Fitting a nanobody to a ketosteroid isomerase-like protein

A surface that mixes charged and greasy side chains poses a chemical problem. A binder has to cover the nonpolar parts without stranding a charge, and each hydrogen bond it makes must repay the loss of one to water. The target here, a ketosteroid isomerase-like protein from Pseudonocardiales, offers such a mixture across its helices, strands and loops.

The target sequence: MRLLDGVAAKRWDELPLLYAEDAHVTHPPHGPELNGREELRRHFAAAAEHGFDVRAEDVIVHETADPEVVIGEFRYRGTSGDQEIDAPRIFVMRIRGGLIVESRDYRVG

The starting binder, a 124-residue nanobody: QVQLQESGGGLVQAGGSLRLSCTVSGRTLSILFMGWFRQAAGKGREFVAAMNWISDRTYHTDSVKGRFTISKDSAKNTMYLQMNSLKPEDTAVYYCAHLVPFGGSFDDRSAGNWGQGTQVTVSS

Structure prediction before any mutation:
């Protein structure tokens, strides 16, 4: 729980450490899949290098009947190069040992 | 900074084939996703295909599935788009791109940088 509340407030360079080494991230229905911390590290590093400067804001965390599963609602806000970003998201996550082991990252809109 | 150079475009009859190449140089250590887009005259750039540079997983837009295949040769730092069964509607300038799909999809806003483009013309 507290780890998920911290995700939205963390800087880009700290986000890979919130995931398990073998984490699996998807973007349903047909978006990119990321497997393992090295892919996540490259993904976040590339975003930072190409001028993506976003933070997660307006975070709401829902607990579920499965104690490992949480749902995060939030918005990415910031910039990508010259473009402003305001993008609502829903992540359905499985947490073990304080780390994200699986996440389904949904776009809203 | 990653630098991208496309080649292999040209004029081809409907039903024909072409293979596009994209040579990748510069800072390549941060590459995870690379892909191909195309832009027909008077239209925006649209996603064609992408691949995960580590896992080799590929993604294709529906209109090219079964006809186009994205691949790479890691020894040459080169990405390919094999285009078979070409149709006149495939006529466009084709671009390779380094992709950062932070928004969760492969659209033109996911491109960090672009090559200069290569023209593919499919005659009827």
């Amino acid at each position: 729980m507290r780890l998920l509340d911290g995700v939205a407030a963390k800087r880009w360079d700290e986000l890979p450490l919130l995931y398990a080494e073998d984490a699996h991230v998807t973007h349903p229905p047909h978006g990119p899949e990321l497997n393992g911390r090295e892919e996540l590290r490259r993904h976040f590093a590339a975003a930072a290098e190409h001028g993506f400067d976003v933070r997660a804001e307006d975070v709401i965390v829902h607990e579920t009947a499965d104690p490992e599963v949480v749902i995060g609602e939030f918005r990415y806000r910031g910039t990508s190069g010259d473009q402003e970003i305001d993008a609502p998201r829903i992540f359905v996550m499985r947490i073990r040992g304080g780390l994200i082991v699986e996440s389904r990252d949904y776009r809203v809109g | 900074q990653v630098q991208l150079q496309e080649s292999g475009g040209g004029l081809v009859q409907a039903g024909g084939s072409l293979r596009l190449s994209c040579t990748v140089s510069g800072r390549t250590l941060s590459i995870l996703f690379m892909g191909w887009f195309r832009q027909a005259a008077g239209k925006g750039r649209e996603f064609v295909a992408a691949m995960n540079w580590i896992s080799d997983r590929t993604y294709h837009t529906d209109s090219v599935k079964g006809r186009f295949t994205i691949s790479k040769d890691s020894a040459k730092n080169t990405m390919y788009l094999q285009m078979n069964s070409l149709k006149p509607e495939d006529t466009a300038v084709y671009y390779c791109a380094h992709l950062v799909p932070f928004g969760g999809s492969f659209d033109d806003r996911s491109a960090g940088n672009w090559g200069q483009g290569t023209q593919v013309t499919v005659s009827s």

Structures and binding effects alike are computed, with nothing measured in the lab. Numbering runs sequentially along each chain and follows no antibody scheme.

At the start, the binder's CDR1 lies against the target's P32, L34 and a helix carrying E39 and R42. CDR2 meets target residues P32, E33 and E39, while CDR3 reaches W12, H50, Y76, R89 and R107. This nanobody is the current lead until a design improves on it, and every substitution is made in the current lead.

The first design, G112S in CDR3, leaves predicted binding about the same. The glycine's backbone hydrogen-bonds to the target's H50, whereas serine only grazes that histidine, so the bond seems dispensable.

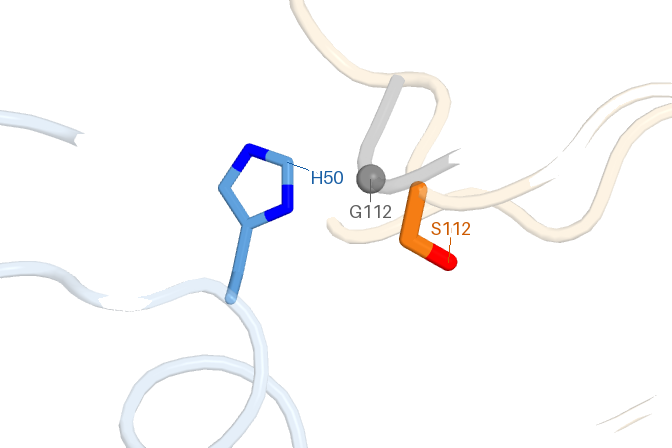
G112S beside target H50, with the old side chain in gray, the new one in orange and target residues in blue. In every panel, a dashed line is a polar contact in that particular model; the discussion ignores those that don't recur across predictions.

Pairing V100S with S105D in CDR3 also gives a comparable predicted binder. Valine rests against the target's A46, A47 and H50; serine stays near them and hydrogen-bonds to the A47 backbone. Aspartate turns a hydrogen bond with target R107 into a salt bridge. These polar gains may only repay the cost of shedding water.

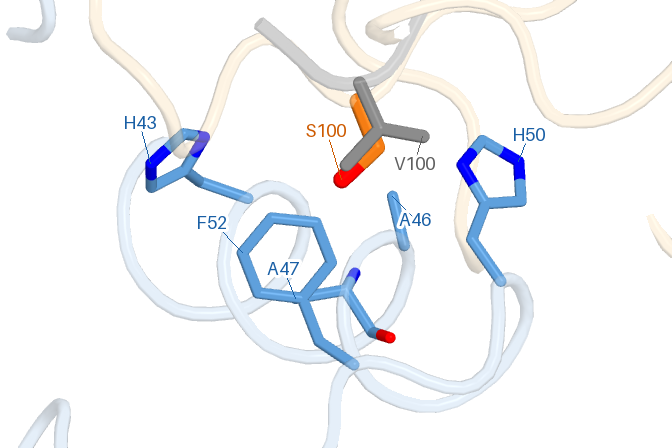
V100S with target H43, A46, A47, H50 and F52.

F33K in CDR1 makes a far poorer predicted binder. The phenylalanine covers the target's P32 and L34, and with lysine the complex can no longer be modelled reliably. A flexible, charged chain is probably ill suited to that nonpolar patch.

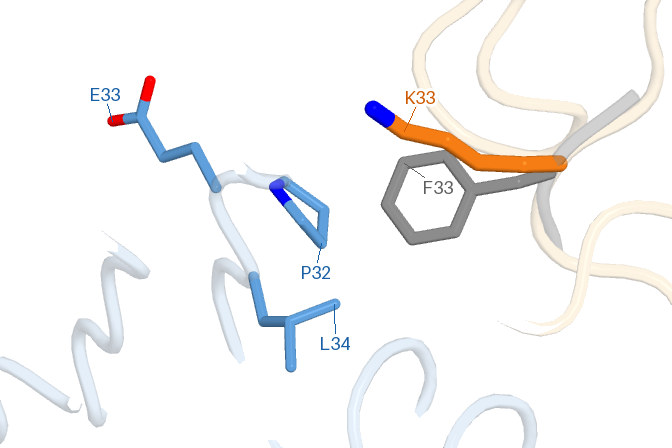
F33K with target P32, E33 and L34.

With L29E in CDR1, the prediction hardly moves. Leucine and glutamate both hydrogen-bond to target R42 through their backbone, which likely explains the tolerance. Nearby, binder L32 gains contact with R42 and binder S30 loses its bond to target E49.

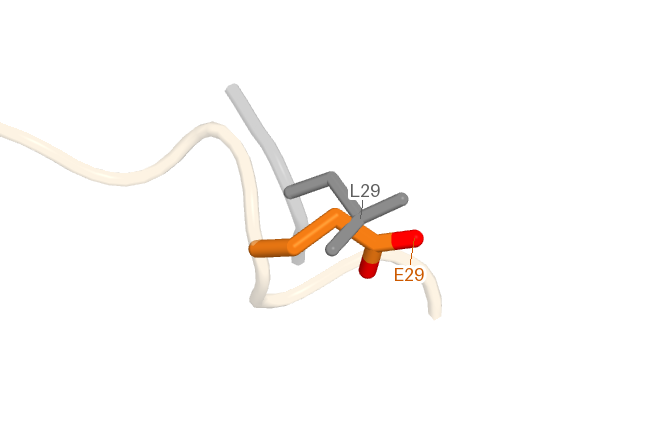
L29E, with no target residue near enough to be drawn.

L29D together with F102Y in CDR3 is neither a better nor a poorer predicted binder. Aspartate gives up the backbone bond to target R42. Phenylalanine sits among the target's W12, F44 and Y76, while tyrosine lies against target F52 instead. A new salt bridge from binder D107 to target R107 may offset these losses.

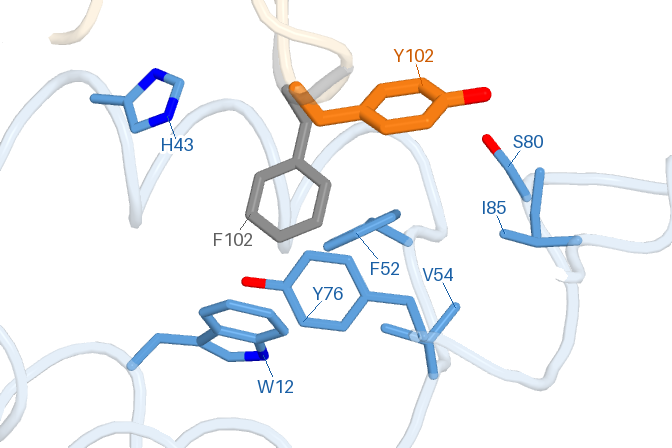
F102Y with target W12, H43, F52, V54, Y76, S80 and I85.

Combining G103M and G112N in CDR3 yields a better predicted binder. Methionine keeps the glycine's backbone bond to target R89 and adds nonpolar contact with the target's F52, Y76 and I85. Asparagine hydrogen-bonds to target H50, as the glycine backbone did. Either substitution could be responsible, and both go forward in the current lead.

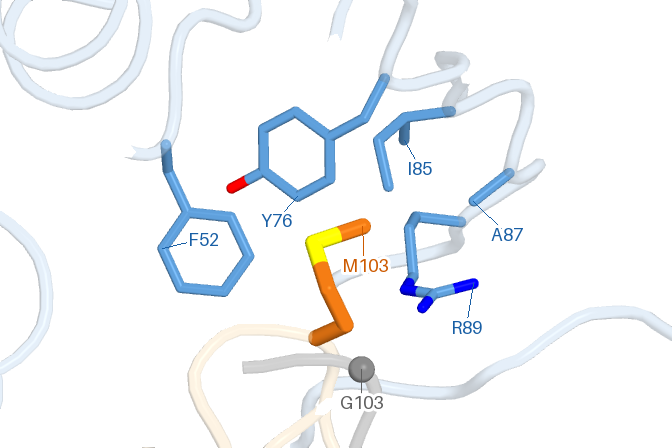
G103M with target F52, Y76, I85, A87 and R89.

R109K in CDR3 makes no real difference to predicted binding. Both residues are long and positive, and both lean on the target's Q83.

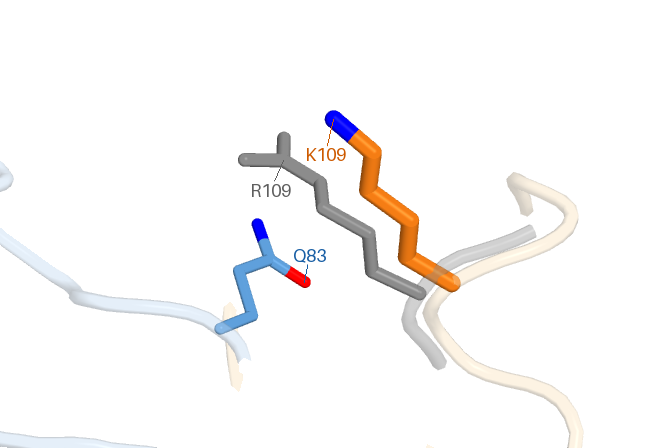
R109K beside target Q83.

The V100Q design is a better predicted binder. Valine touches the target's A46, A47 and H50; glutamine trades A47 for F52 and hydrogen-bonds to H50. Binder N112 also gains a bond to the target's A46 backbone. Glutamine's reach and polar tip plausibly suit this partly polar spot in a way the short serine could not. It joins the current lead.

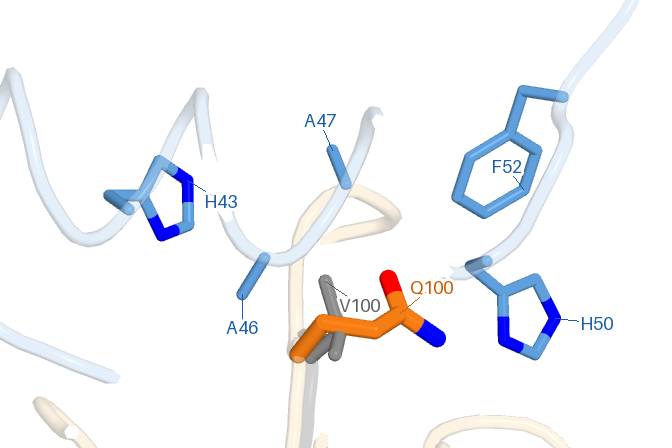
V100Q with target H43, A46, A47, H50 and F52.

S30D in CDR1, combined with F102Y, gives a much poorer predicted binder. Aspartate forms a salt bridge with target R41, where serine merely brushed R42. But phenylalanine had been nestled among the target's V7, W12, F44, A47, F52 and Y76, and tyrosine shifts toward H50, S80, Q83 and I85. Binder Q100 loses its hold on H50 and F52. Leaving the pocket is a plausible cause, though F102Y was tolerated in an earlier background and S30D may share the blame.

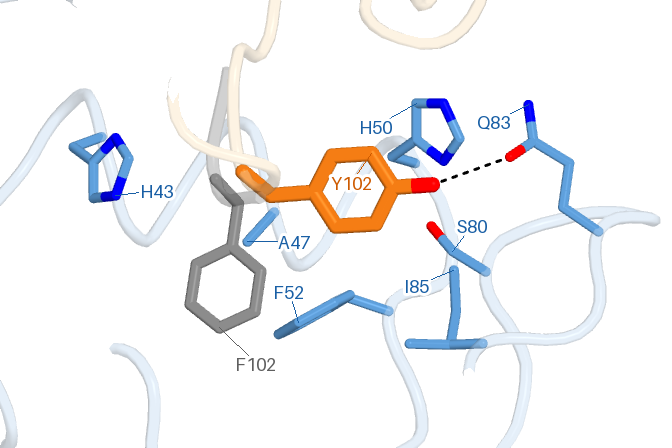
F102Y with target H43, A47, H50, F52, S80, Q83 and I85.

S105D on its own leaves the prediction level. A salt bridge again replaces serine's hydrogen bond to target R107, and the added charge seems to buy nothing.

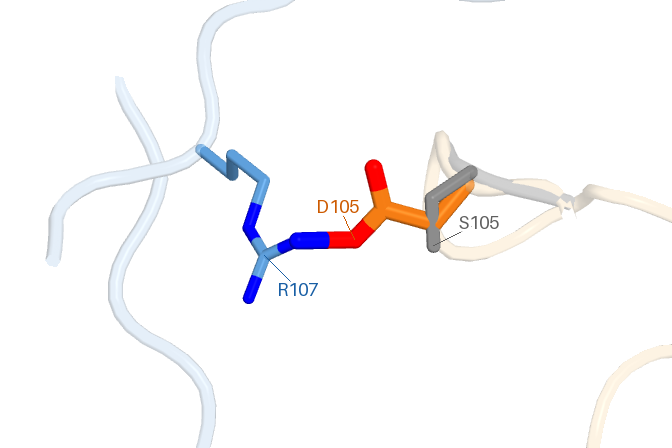
S105D beside target R107.

R109K, now in the lead that carries Q100, is an equivalent predicted binder. Lysine keeps the contact with target Q83 and loses the arginine's backbone bond to H50 at no evident cost.

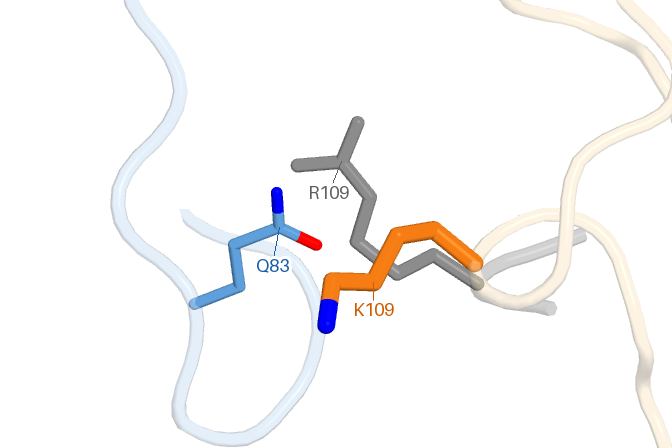
R109K next to target Q83.

Predicted binding is far poorer with N52R in CDR2. The asparagine hydrogen-bonds to target E39, and with arginine no dependable arrangement of the complex emerges. Although the charge complements the glutamate, the side chain may be too long for the space.

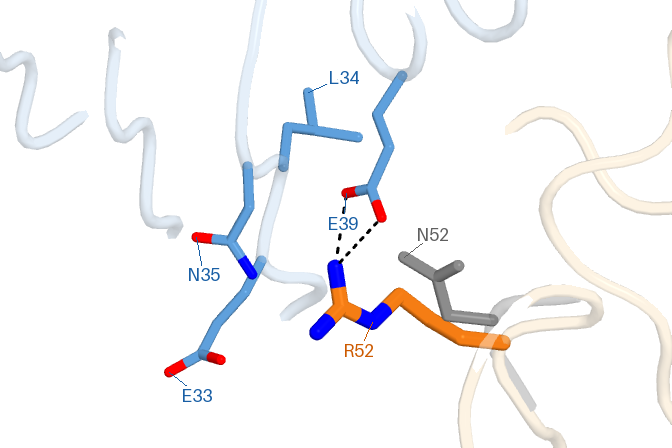
N52R with target E33, L34, N35 and E39.

P101Y in CDR3 produces a better predicted binder. Proline touches the target's P32 and H43, while tyrosine keeps P32 and reaches H27, giving both rings a flat partner. Backbone bonds appear from binder L29 to target R41 and from binder G104 to target R107. These gains apparently outweigh the loss of hydrogen bonds from binder Y59 to target E33 and from Q100 to H50. The current lead now includes Y101.

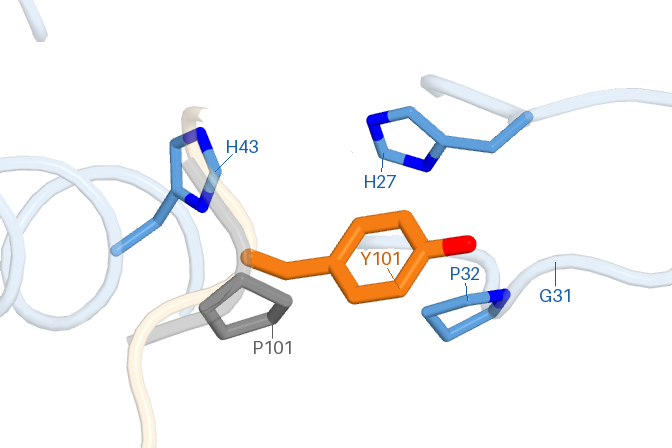
P101Y with target H27, G31, P32 and H43.

Changing that tyrosine by Y101L gives a poorer predicted binder. Leucine retains target P32 but misses H27, and both new backbone bonds disappear. Contacts with target E33 return without making up the difference, suggesting that greasiness alone is not enough here.

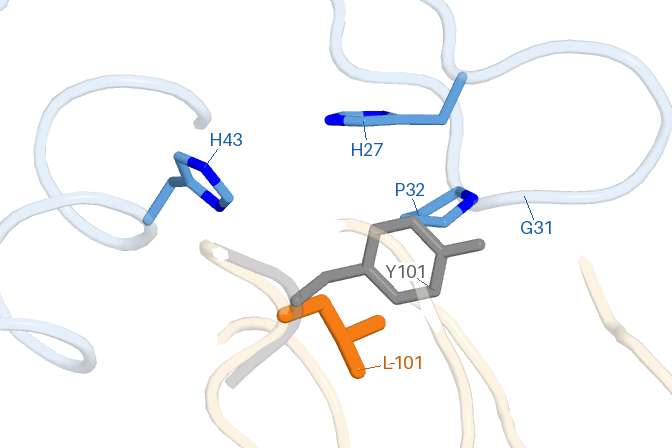
Y101L with target H27, G31, P32 and H43.

F102K with S105G is a far poorer predicted binder. The complex cannot be placed with any certainty, so there are no new contacts to read. Serine was scarcely in contact with target R107, whereas phenylalanine filled the pocket around target W12 and Y76. Putting a charge there is the likelier cause, though neither substitution is tested alone.

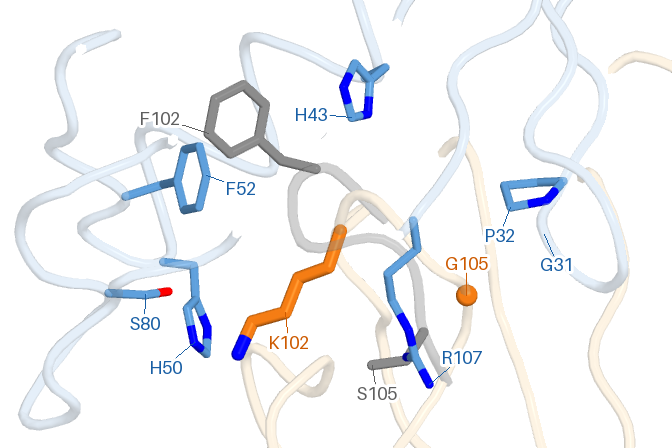
F102K and S105G with target G31, P32, H43, H50, F52, S80 and R107.

Y59N in CDR2 plus M103S comes out level with the current lead in predicted binding. Asparagine gives up tyrosine's contact with target P32. Serine loses methionine's contacts with the target's F52, Y76 and I85 but keeps the backbone bond to R89. Binder F102 may compensate, as it gains contact with target V54 and its own backbone bond to R89. Methionine therefore looks replaceable, at least in this combination.

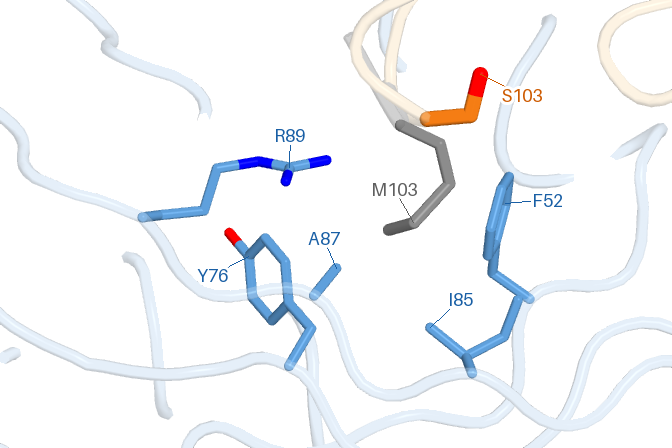
M103S with target F52, Y76, I85, A87 and R89.

N52Y and Y101V together make a poorer predicted binder. Tyrosine at 52 still touches target E39, but its hydrogen bond goes to the target's E33 backbone instead. Valine, like leucine, holds target P32 without reaching H27, and binder G104 loses its bond to R107. That echoes Y101L, although either substitution could contribute.

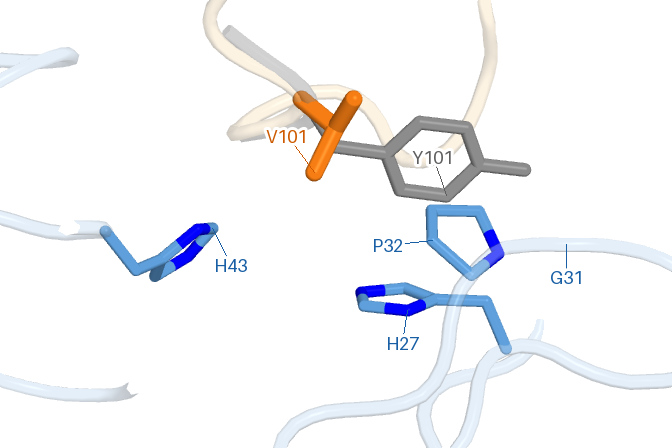
Y101V with target H27, G31, P32 and H43.

When N52Y is paired with M103W, the result is a much poorer predicted binder. The hydrogen bond from position 52 again moves from target E39 to E33. Tryptophan keeps the target's F52, I85 and R89 but swaps Y76 for Q83, and binder R57 gains a salt bridge to E39. Bulk may be the trouble, but the contacts do not explain so large a drop.

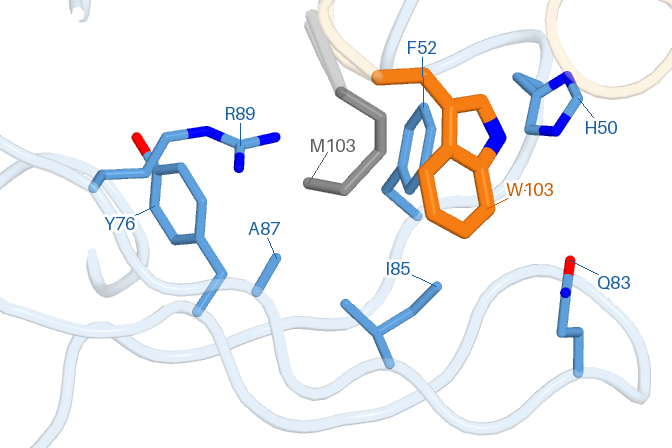
M103W with target H50, F52, Y76, Q83, I85, A87 and R89.

The best design overall carries V100Q, P101Y, G103M and G112N, all in CDR3. It is a far better predicted binder than the start, with a confidently modelled interface.

Its sequence: QVQLQESGGGLVQAGGSLRLSCTVSGRTLSILFMGWFRQAAGKGREFVAAMNWISDRTYHTDSVKGRFTISKDSAKNTMYLQMNSLKPEDTAVYYCAHLQYFMGSFDDRSANNWGQGTQVTVSS

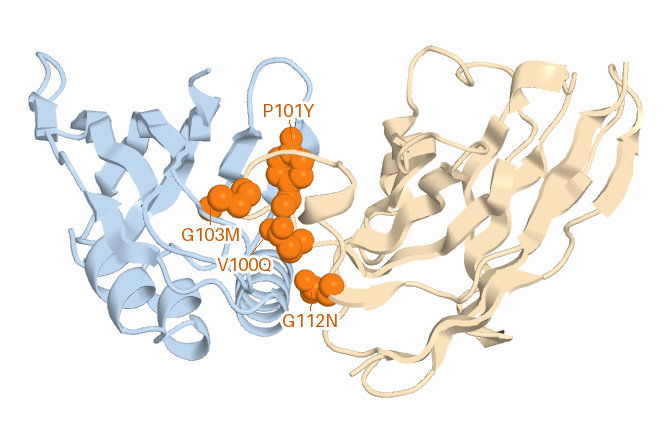
The whole final complex, with the target in pale blue, the binder in pale orange and side chains that differ from the start as orange spheres.

For this target, the predictions favor aromatic rings at three binder positions: F33 over the target's P32 and L34, Y101 against H27 and P32, and F102 in the pocket lined by V7, W12, F52 and Y76. Around them, they favor glutamine at 100 beside target H50 and a compact asparagine at 52 bonded to E39. Methionine at 103 and asparagine at 112 help as a pair, though serine can stand in at 103, where the backbone bond to target R89 persists throughout.

The predictions argue against lysine at 33, arginine at 52 and smaller aliphatic residues at 101. On the weaker evidence of paired substitutions, they also discourage lysine at 102, tyrosine at 52 and tryptophan at 103, and make tyrosine at 102 a risk. Binder positions 29, 105 and 109 tolerate the changes tried, but adding negative charge at 29 or 105 brings no predicted gain.